The target is a DUF7053 domain-containing protein from Penicillium.

Target sequence: MQRQSELSSLTFLHDSVSEETIIARLQDHRSMIEQNPLVIHYERCPAPADASDESVHVWFTLTDRIDYVPGLLQGKIHYQASFHDTPRGLRTHIHAPLGVEIWNEWTVCSNRTGSEVEPELKDKPEGVYLREKVELRCPFGMAFFVRRNIEKSHSTLVERLSESVAGAAMEGHSSHGGASICHDRAAPPA

Starting minibinder: SKADEAEEYAKRELNKIYDEGDRVLREAAELDPEDARELRRRAAIRFKKEIEEIFIAFMEIALSEN

The predicted pose of the binder on its target:
């Protein structure tokens, strides 16, 4: 029996950063993988035979190091993931052991002039935001363990991405070659 | 629901393990390197067993009366 659950977050990035630059950074698949603190190995691979409509996406095999008890007990998991660029970001689909599947969608959102404002951004400070939506499907009983690891790794990933953006912005240039995202750790989804 | 009860049970028991893990790490920081390594090793073996037991109990609760 499979159990489904959903996580979402919305992080303020910056009031003046280029949306296109952030989107390009999200679509740099290797950079996104390397920002994930749990990943210790990855490599490009062919789409699995059963990939179906995802056979045309970009595929990697990955290895994560998981802390079962921080500082004391660790393990490794091996999984495959597909990466699909979207108009405003990135969608990923993870195929992990024991039938665990994780769909992640990163979306650049804005409530600045000239942008269509989404309902959840009304009444928020003007700027550019990063939305993350995660859908988890796993065998009955595993969601708590999997969700905890997702929240930890993605919170750190967003922080690292935001620091990269902030560093570029603080150097006072808009022509620097790297995309930048300012991290704001608004309350994570429940 | 039974699934919600099981998740709350697992959360409580895992948090106890995390708290004890912090105590172990603090104790190890005050020991000689060899003794610290042995303390961490024994704790890891113990925690692995406890996590396995928590998972079994979790499944038992989640599947009860269903």
């Amino acid at each position: 029996m499979q159990r489904q659950s959903e996580l979402s977050s919305l992080t303020f990035l910056h009031d003046s950063v280029s949306e296109e630059t952030i989107i390009a950074r999200l679509q740099d698949h290797r950079s996104m993988i390397e920002q994930n603190p749990l990943v210790i190995h990855y490599e490009r691979c062919p789409a699995p035979a059963d990939a179906s409509d995802e056979s045309v996406h970009v595929w990697f095999t990955l290895t994560d190091r998981i802390d079962y008890v921080p500082g004391l007990l660790q393990g490794k998991i091996h999984y495959q993931a597909s990466f699909h660029d979207t108009p405003r970001g990135l969608r990923t689909h993870i195929h992990a052991p024991l039938g665990v599947e994780i769909w992640n969608e990163w979306t650049v959102c804005s409530n600045r002039t000239g942008s269509e404002v989404e309902p959840e951004l009304k009444d928020k400070p003007e700027g550019v935001y990063l939305r993350e939506k995660v859908e988890l499907r796993c065998p009955f009983g595993m969601a708590f363990f999997v969700r905890r690891n997702i929240e930890k790794s993605h919170s750190t990933l967003v922080e690292r991405l935001s620091e990269s953006v902030a560093g570029a912005a603080m150097e006072g240039h808009s022509s620097h070659g790297g995309a930048s995202i300012c991290h704001d750790r608004a309350a994570p989804p429940a | 629901s039974k699934a919600d009860e099981a998740e709350e049970y697992a959360k409580r028991e895992l948090n106890k393990i995390y708290d004890e893990g912090d105590r172990v790490l603090r104790e190890a920081a005050e020991l000689d390197p060899e003794d610290a390594r042995e303390l961490r090793r024994r704790a890891a073996i113990r925690f692995k067993k406890e996590i396995e037991e928590i998972f079994i109990a979790f499944m038992e609760i989640a599947l009860s009366e269903n």

Every structure and outcome described here is predicted by a model, and none has been measured in an experiment.

## Round 1: Glu7 and Leu14

What happens when the binder's first helix takes E7M and L14V together?

Prediction: The variant scores below the starting design. Uncharged Met7 loses glutamate's salt bridge to target Arg3, and the shorter Val14 loses leucine's contact with target Phe144 and Phe145. Either loss could be responsible.

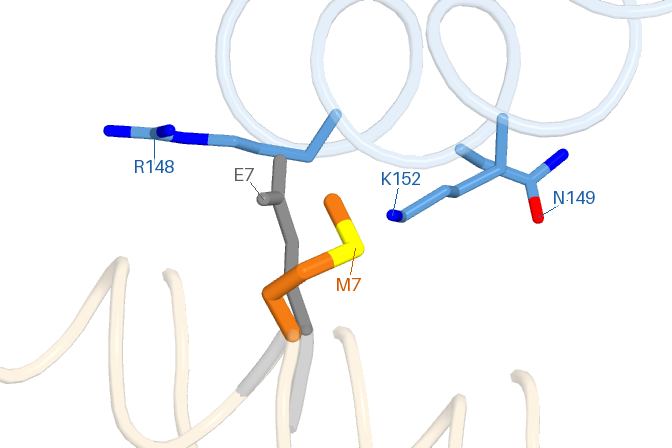
E7M near target Arg148, Asn149 and Lys152, with the old binder overlaid on the new pose, the old side chain gray, the new one orange and target residues blue. These views use one predicted model apiece and draw its polar contacts as dashes; a bond that most other predictions lack is treated as absent in the text.

## Round 2: Ala10 and Val24

How do two small side chains, from A10S and V24A, fare in the first helix?

Prediction: This pair scores above the start and is carried forward. Ala10 had no lasting contact, whereas Ser10 hydrogen-bonds to the backbone of target Gly141. Binder Glu7 also gains a salt bridge to target Arg147. Ala24 only grazes target Leu72, where valine rested, so the polar gains may outweigh a loss of packing.

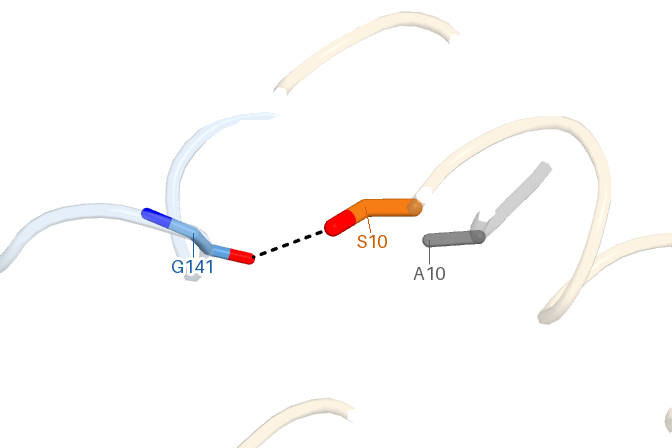
A10S beside target Gly141.

## Round 3: Glu7 and Ile51

What follows from E7D in the first helix with I51N in the second?

Prediction: The result scores far below the best design so far. Binder Glu7 paired with target Arg3 and Arg147, and binder Ile51 lay against target Tyr68; now the binder cannot be placed reliably. A shorter acid or a polar amide at a hydrophobic contact could be the cause, but this round cannot separate them.

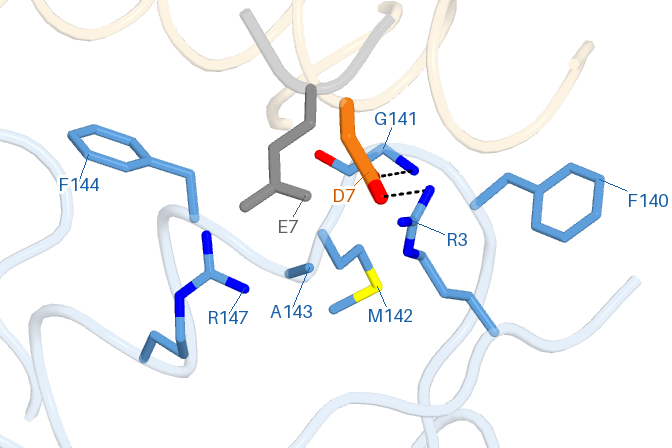
E7D with target Arg3, Phe140 through Phe144, and Arg147.

## Round 4: Ser10

Suppose S10R puts a long, positive side chain on the first helix. Which way does the design move?

Prediction: It scores far below the best design so far. Arg10 keeps serine's hydrogen bond to target Gly141 and adds packing against that glycine and target Phe144, but binder Glu7 loses its bridge to target Arg147. Extra bulk and positive charge may disturb the nearby charge pairing.

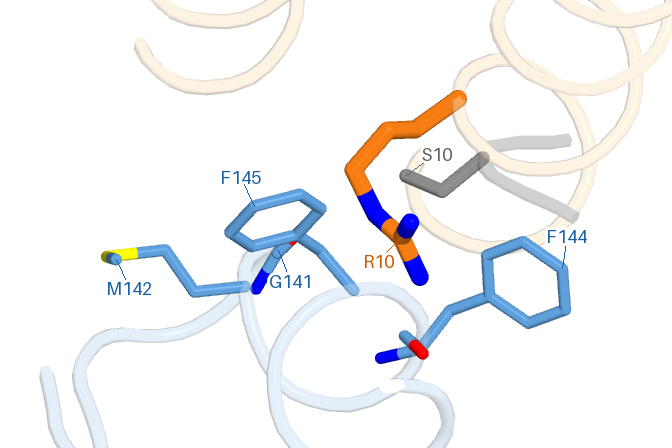
S10R among target Gly141, Met142, Phe144 and Phe145.

## Round 5: Glu7

What about E7W, a large aromatic side chain early in the first helix?

Prediction: Tryptophan scores far below the glutamate of the best design so far. It cannot form salt bridges with target Arg3 and Arg147, and no dependable binding arrangement emerges. Lost charge and added bulk are both plausible causes.

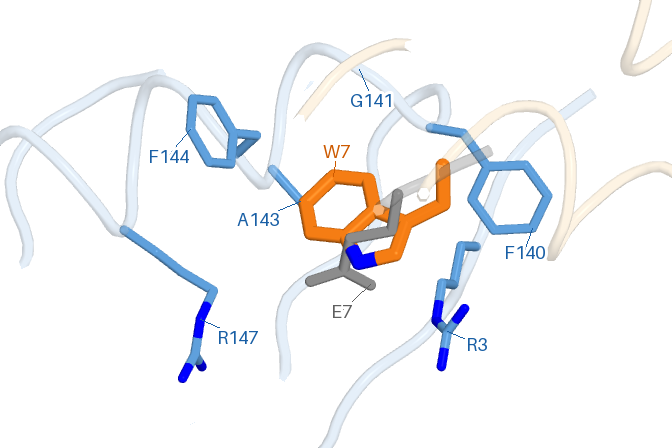
E7W with target Arg3, Phe140, Phe144 and Arg147 among its neighbours.

## Round 6: Ala3 and Ala24

Where do A3E and A24I, toward opposite ends of the first helix, leave the design?

Prediction: Together they score above the best design so far, and both are kept. Position 3 trades a backbone hydrogen bond to target Arg3 for packing against target Phe140, while the larger Ile24 restores hydrophobic contact with target Leu72. Binder Glu7 gives up both salt bridges, instead resting against target Arg3 and Gly141 and hydrogen-bonding to that glycine's backbone. Neither substitution can take sole credit.

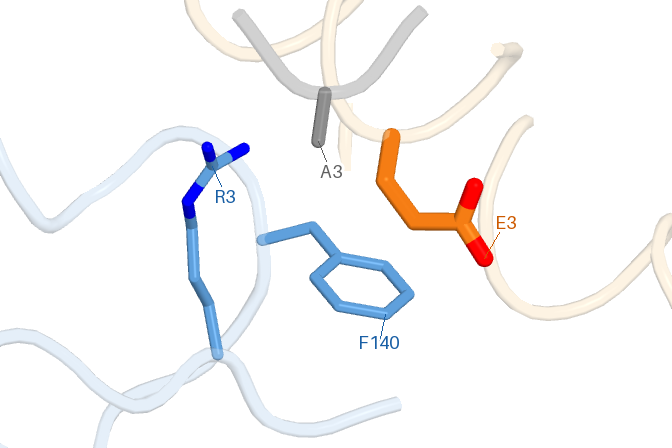
A3E beside target Arg3 and Phe140.

## Round 7: Glu7 and Arg40

E7L and R40L replace a charged residue in each helix with leucine. What is the effect?

Prediction: The pair scores far below the best design so far. Binder Glu7 contacted target Arg3 and Gly141, and binder Arg40 leaned on target Leu72; the variant's placement is now uncertain. Leucine's side chain cannot hydrogen-bond, which may matter at position 7, although R40L could contribute too.

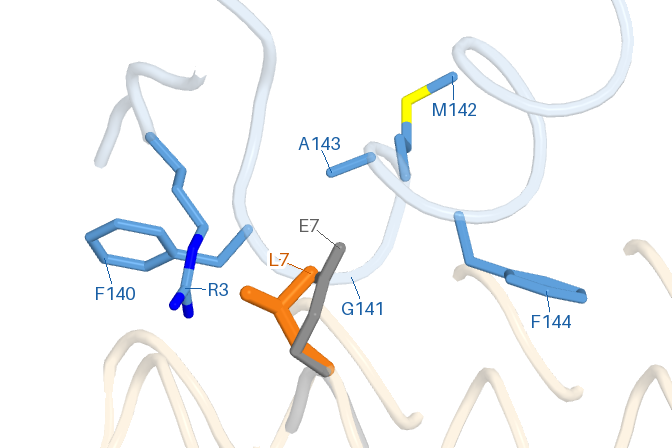
E7L overlaid on the earlier design's pose, with target Arg3 and Phe140 through Phe144.

## Round 8: Phe58

How does the design respond to F58D, an acid replacing a ring in the loop after the second helix?

Prediction: Aspartate scores above the best design so far and is carried forward. Phe58 lay against target Pro139, Phe140 and Gly141, while Asp58 has no persistent partner. Elsewhere, binder Glu7 leaves target Gly141 and recovers its salt bridges to target Arg3 and Arg147, and binder Glu3 gains a backbone hydrogen bond to that same Arg3. The benefit may therefore be indirect, through how the first helix sits.

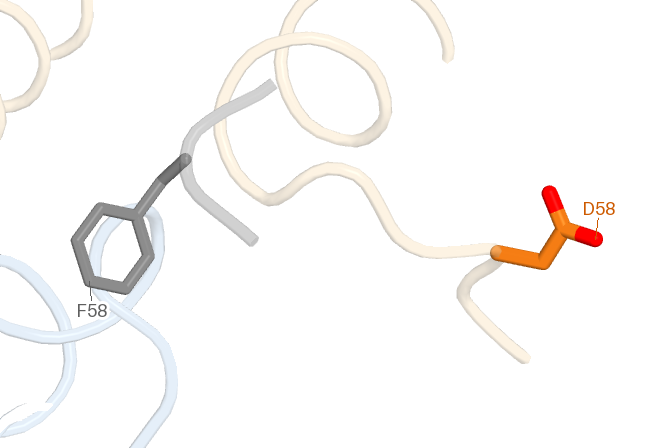
F58D with the old binder overlaid on the new pose and no target residue near enough to draw.

## Round 9: Leu14 and Tyr18

What if L14N and Y18D make the middle of the first helix more polar?

Prediction: This variant scores below the best design so far. Asn14 still meets target Phe144 and Phe145, though an amide generally suits such rings less well than leucine. Asp18 forms a salt bridge with target Arg148, replacing tyrosine's hydrogen bond to it and packing against target Pro70 and Arg148. The new charge pair apparently does not repay the lost hydrophobic surface.

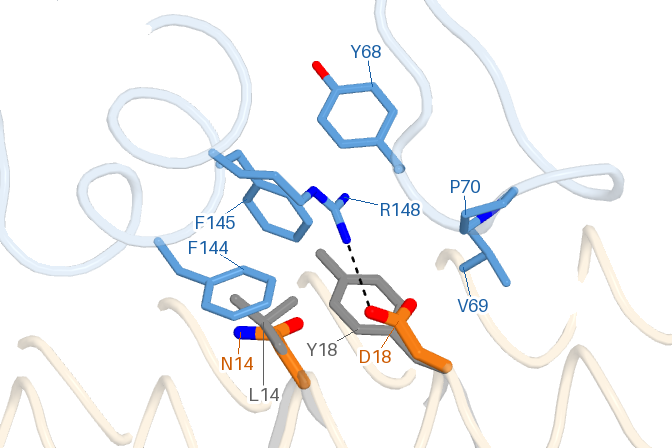
L14N and Y18D with target Tyr68 through Pro70, Phe144, Phe145 and Arg148.

## Round 10: Lys48 and Ile54

In the second helix, what comes of K48Y with I54D?

Prediction: The combination scores far below the best design so far. Tyr48 rests on target Leu73 as lysine did, and Asp54 loses isoleucine's faint contact with target Gly141. Binder Tyr18 loses its hydrogen bond to target Arg148, while binder Ile56 reaches target Tyr68. These modest shifts do not explain so large a drop.

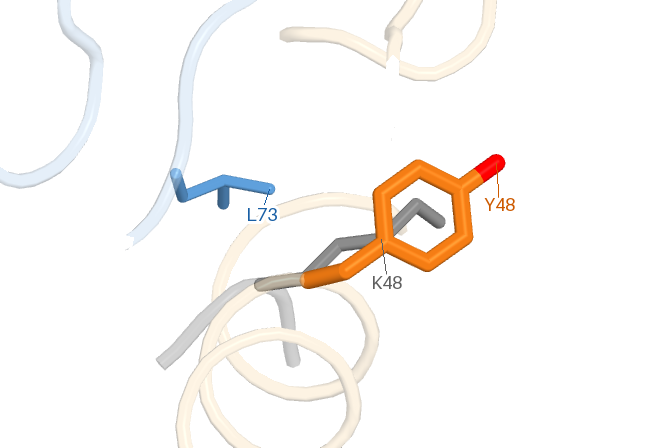
K48Y beside target Leu73.

## Round 11: Phe55

How does F55V, a small branched side chain in the second helix, compare?

Prediction: Valine scores below the best design so far. Phe55 spans target Tyr68, Met142 and Phe145, whereas Val55 meets only target Gly141. Binder Ile51 also leaves target Tyr68, and binder Ser10 loses its hydrogen bond, suggesting that the ring helps seat both helices.

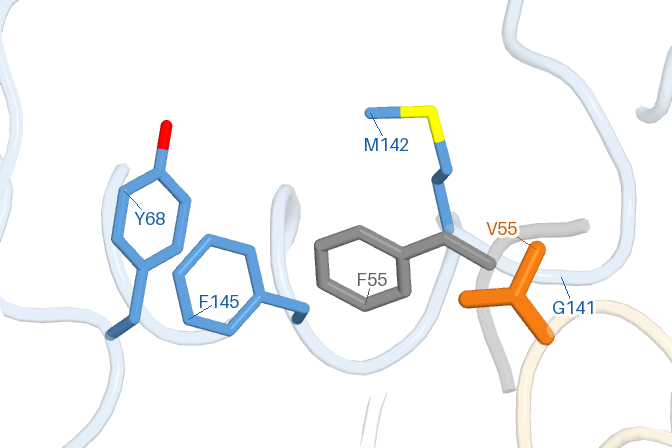
F55V with target Tyr68, Gly141, Met142 and Phe145.

## Round 12: Tyr18

Y18F removes a single hydroxyl from the first helix. What does that do?

Prediction: The design scores below the best design so far. Phe18 still lies against target Pro70 and Arg148 but cannot hydrogen-bond to the arginine. Contacts also shift at binder Ser10, Ile51, Phe55 and Asp58, so the hydroxyl may help position the wider interface.

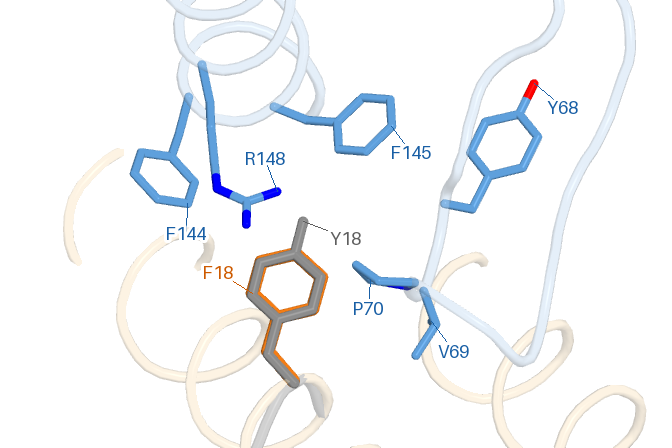
Y18F with target Tyr68 through Pro70, Phe144, Phe145 and Arg148.

## Round 13: Tyr18 and Ile51

What happens when Y18D and I51A shorten one side chain on each helix?

Prediction: They score far below the best design so far. Asp18 again exchanges tyrosine's contacts for a salt bridge to target Arg148, and Ala51 no longer reaches target Tyr68. The drop is greater than in round 9, hinting that isoleucine's packing matters, though I51A is not tested alone.

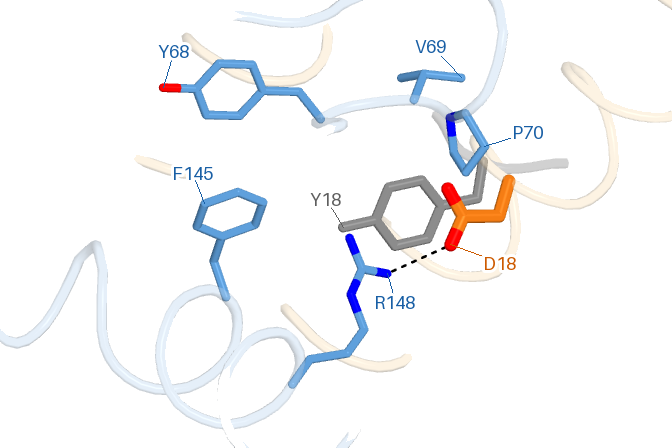
Y18D with target Tyr68 through Pro70, Phe145 and Arg148.

## Round 14: Leu14

How does the first-helix substitution L14V fare by itself?

Prediction: On its own, it scores below the best design so far. Leu14 touches both target Phe144 and Phe145, but valine, one carbon smaller, reaches only the first. Binder Tyr18 gains contacts with target Tyr68 and Val69, which seemingly do not make up for leucine's reach.

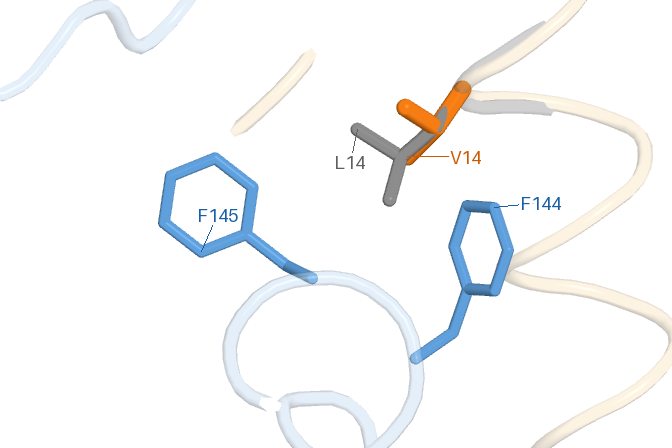
L14V beside target Phe144 and Phe145.

## Round 15: Phe55

What does a long, flexible hydrophobic side chain, from F55M, do in the second helix?

Prediction: Methionine scores below the best design so far. Met55 keeps target Phe145 and picks up Gly141, but loses target Tyr68 and Met142. The salt bridge from binder Asp4 to target Arg3 goes too, as does binder Ser10's hydrogen bond. The ring's shape probably matters along with its hydrophobicity.

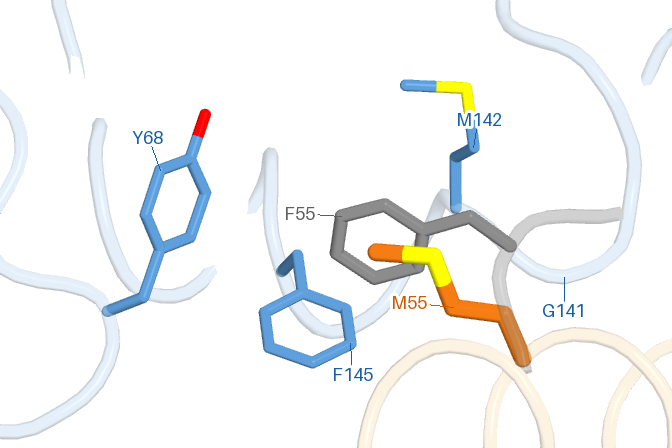
F55M with target Tyr68, Gly141, Met142 and Phe145.

## Round 16: Phe55

And what of F55S, which makes the same position small and polar?

Prediction: This scores below the best design so far. Ser55 touches target Gly141 and hydrogen-bonds to its backbone, but gives up the ring's contacts with target Tyr68, Met142 and Phe145. As with valine and methionine, poorer coverage of that hydrophobic patch is the likely cost.

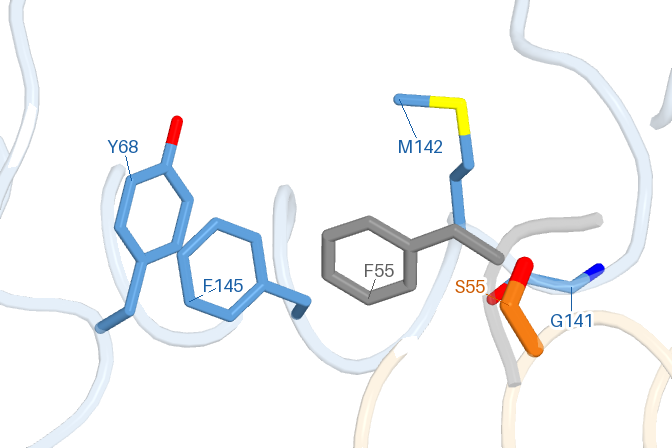
F55S with target Tyr68, Gly141, Met142 and Phe145.

## Round 17: Glu7 and Ser10

Back in the first helix, where does E7D with S10A land?

Prediction: The pair scores below the best design so far. Asp7 retains the salt bridges to target Arg3 and Arg147, while Ala10 loses the hydrogen bond to target Gly141 and only brushes target Phe144. The missing hydroxyl is a plausible cause, though the shorter acid may contribute. That Asp7 can form both bridges also casts suspicion on I51N in round 3, albeit in a different background.

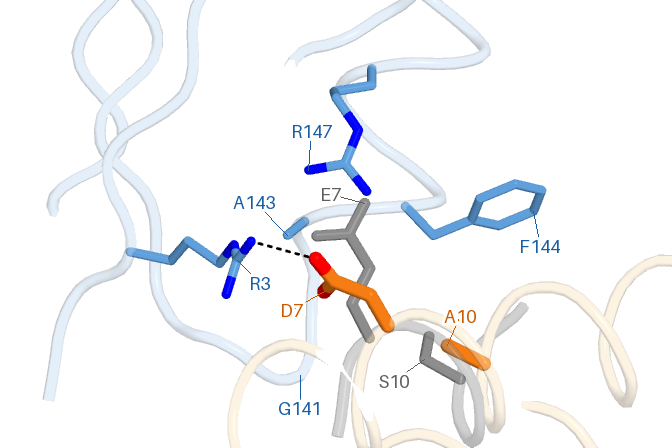
E7D and S10A with target Arg3, Gly141, Ala143, Phe144 and Arg147.

## Round 18: Ala57

What results when A57I enlarges a side chain in the loop after the second helix?

Prediction: It scores about level with the best design so far and is not kept. Ala57 only skims target Leu98, whereas Ile57 settles against both target Leu98 and Met142. The contacts do not explain why this added packing brings no clear gain.

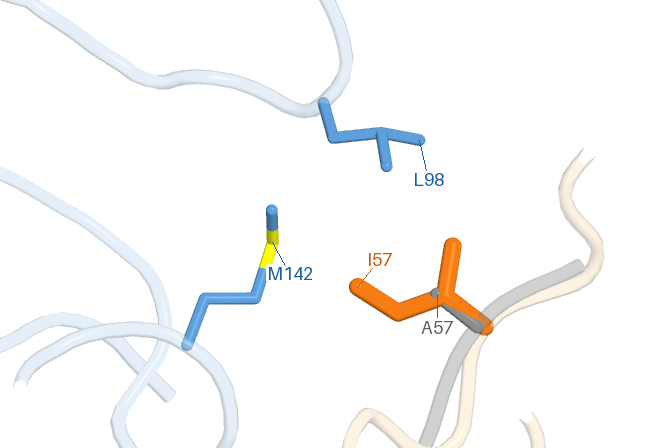
A57I beside target Leu98 and Met142.

## What the predictions favor

The best design overall comes from round 8. It carries A3E, A10S, V24I and F58D relative to the start, scores far above it, and has a confidently predicted interface.

Final sequence: SKEDEAEEYSKRELNKIYDEGDRILREAAELDPEDARELRRRAAIRFKKEIEEIFIADMEIALSEN

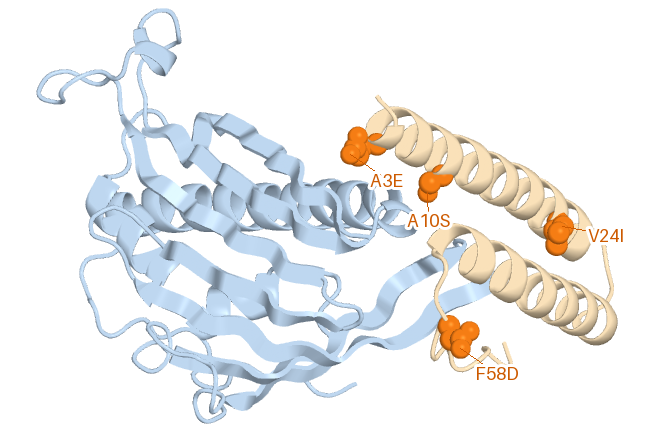
The whole final complex, with the target pale blue, the binder pale orange and side chains that differ from the start shown as orange spheres.

What, then, does this target want? At the hydrophobic centre, the predictions favor binder Leu14 reaching target Phe144 and Phe145, binder Phe55 spanning target Tyr68, Met142 and Phe145, and probably binder Ile51 against that tyrosine. At binder position 18 they favor tyrosine, with a ring for target Pro70 and a hydroxyl for target Arg148. Binder Ile17, Ile24, Leu25 and Phe47 cover the patch around target Val69 and Leu72, though none is tested alone.

On the polar side, the predictions favor an acid at binder position 7, glutamate in the best design, facing target Arg3 and Arg147, and a small hydrogen-bonding serine at position 10 beside target Gly141. In the binder's loop, they prefer aspartate to phenylalanine at 58, even without a direct contact.

They argue against hydrophobic residues at binder position 7, arginine at 10, shorter side chains at 14, loss of the ring or hydroxyl at 18, and valine, methionine or serine at 55. Small or polar residues at 51, and K48Y with I54D, also look unfavorable, on the evidence of paired substitutions only.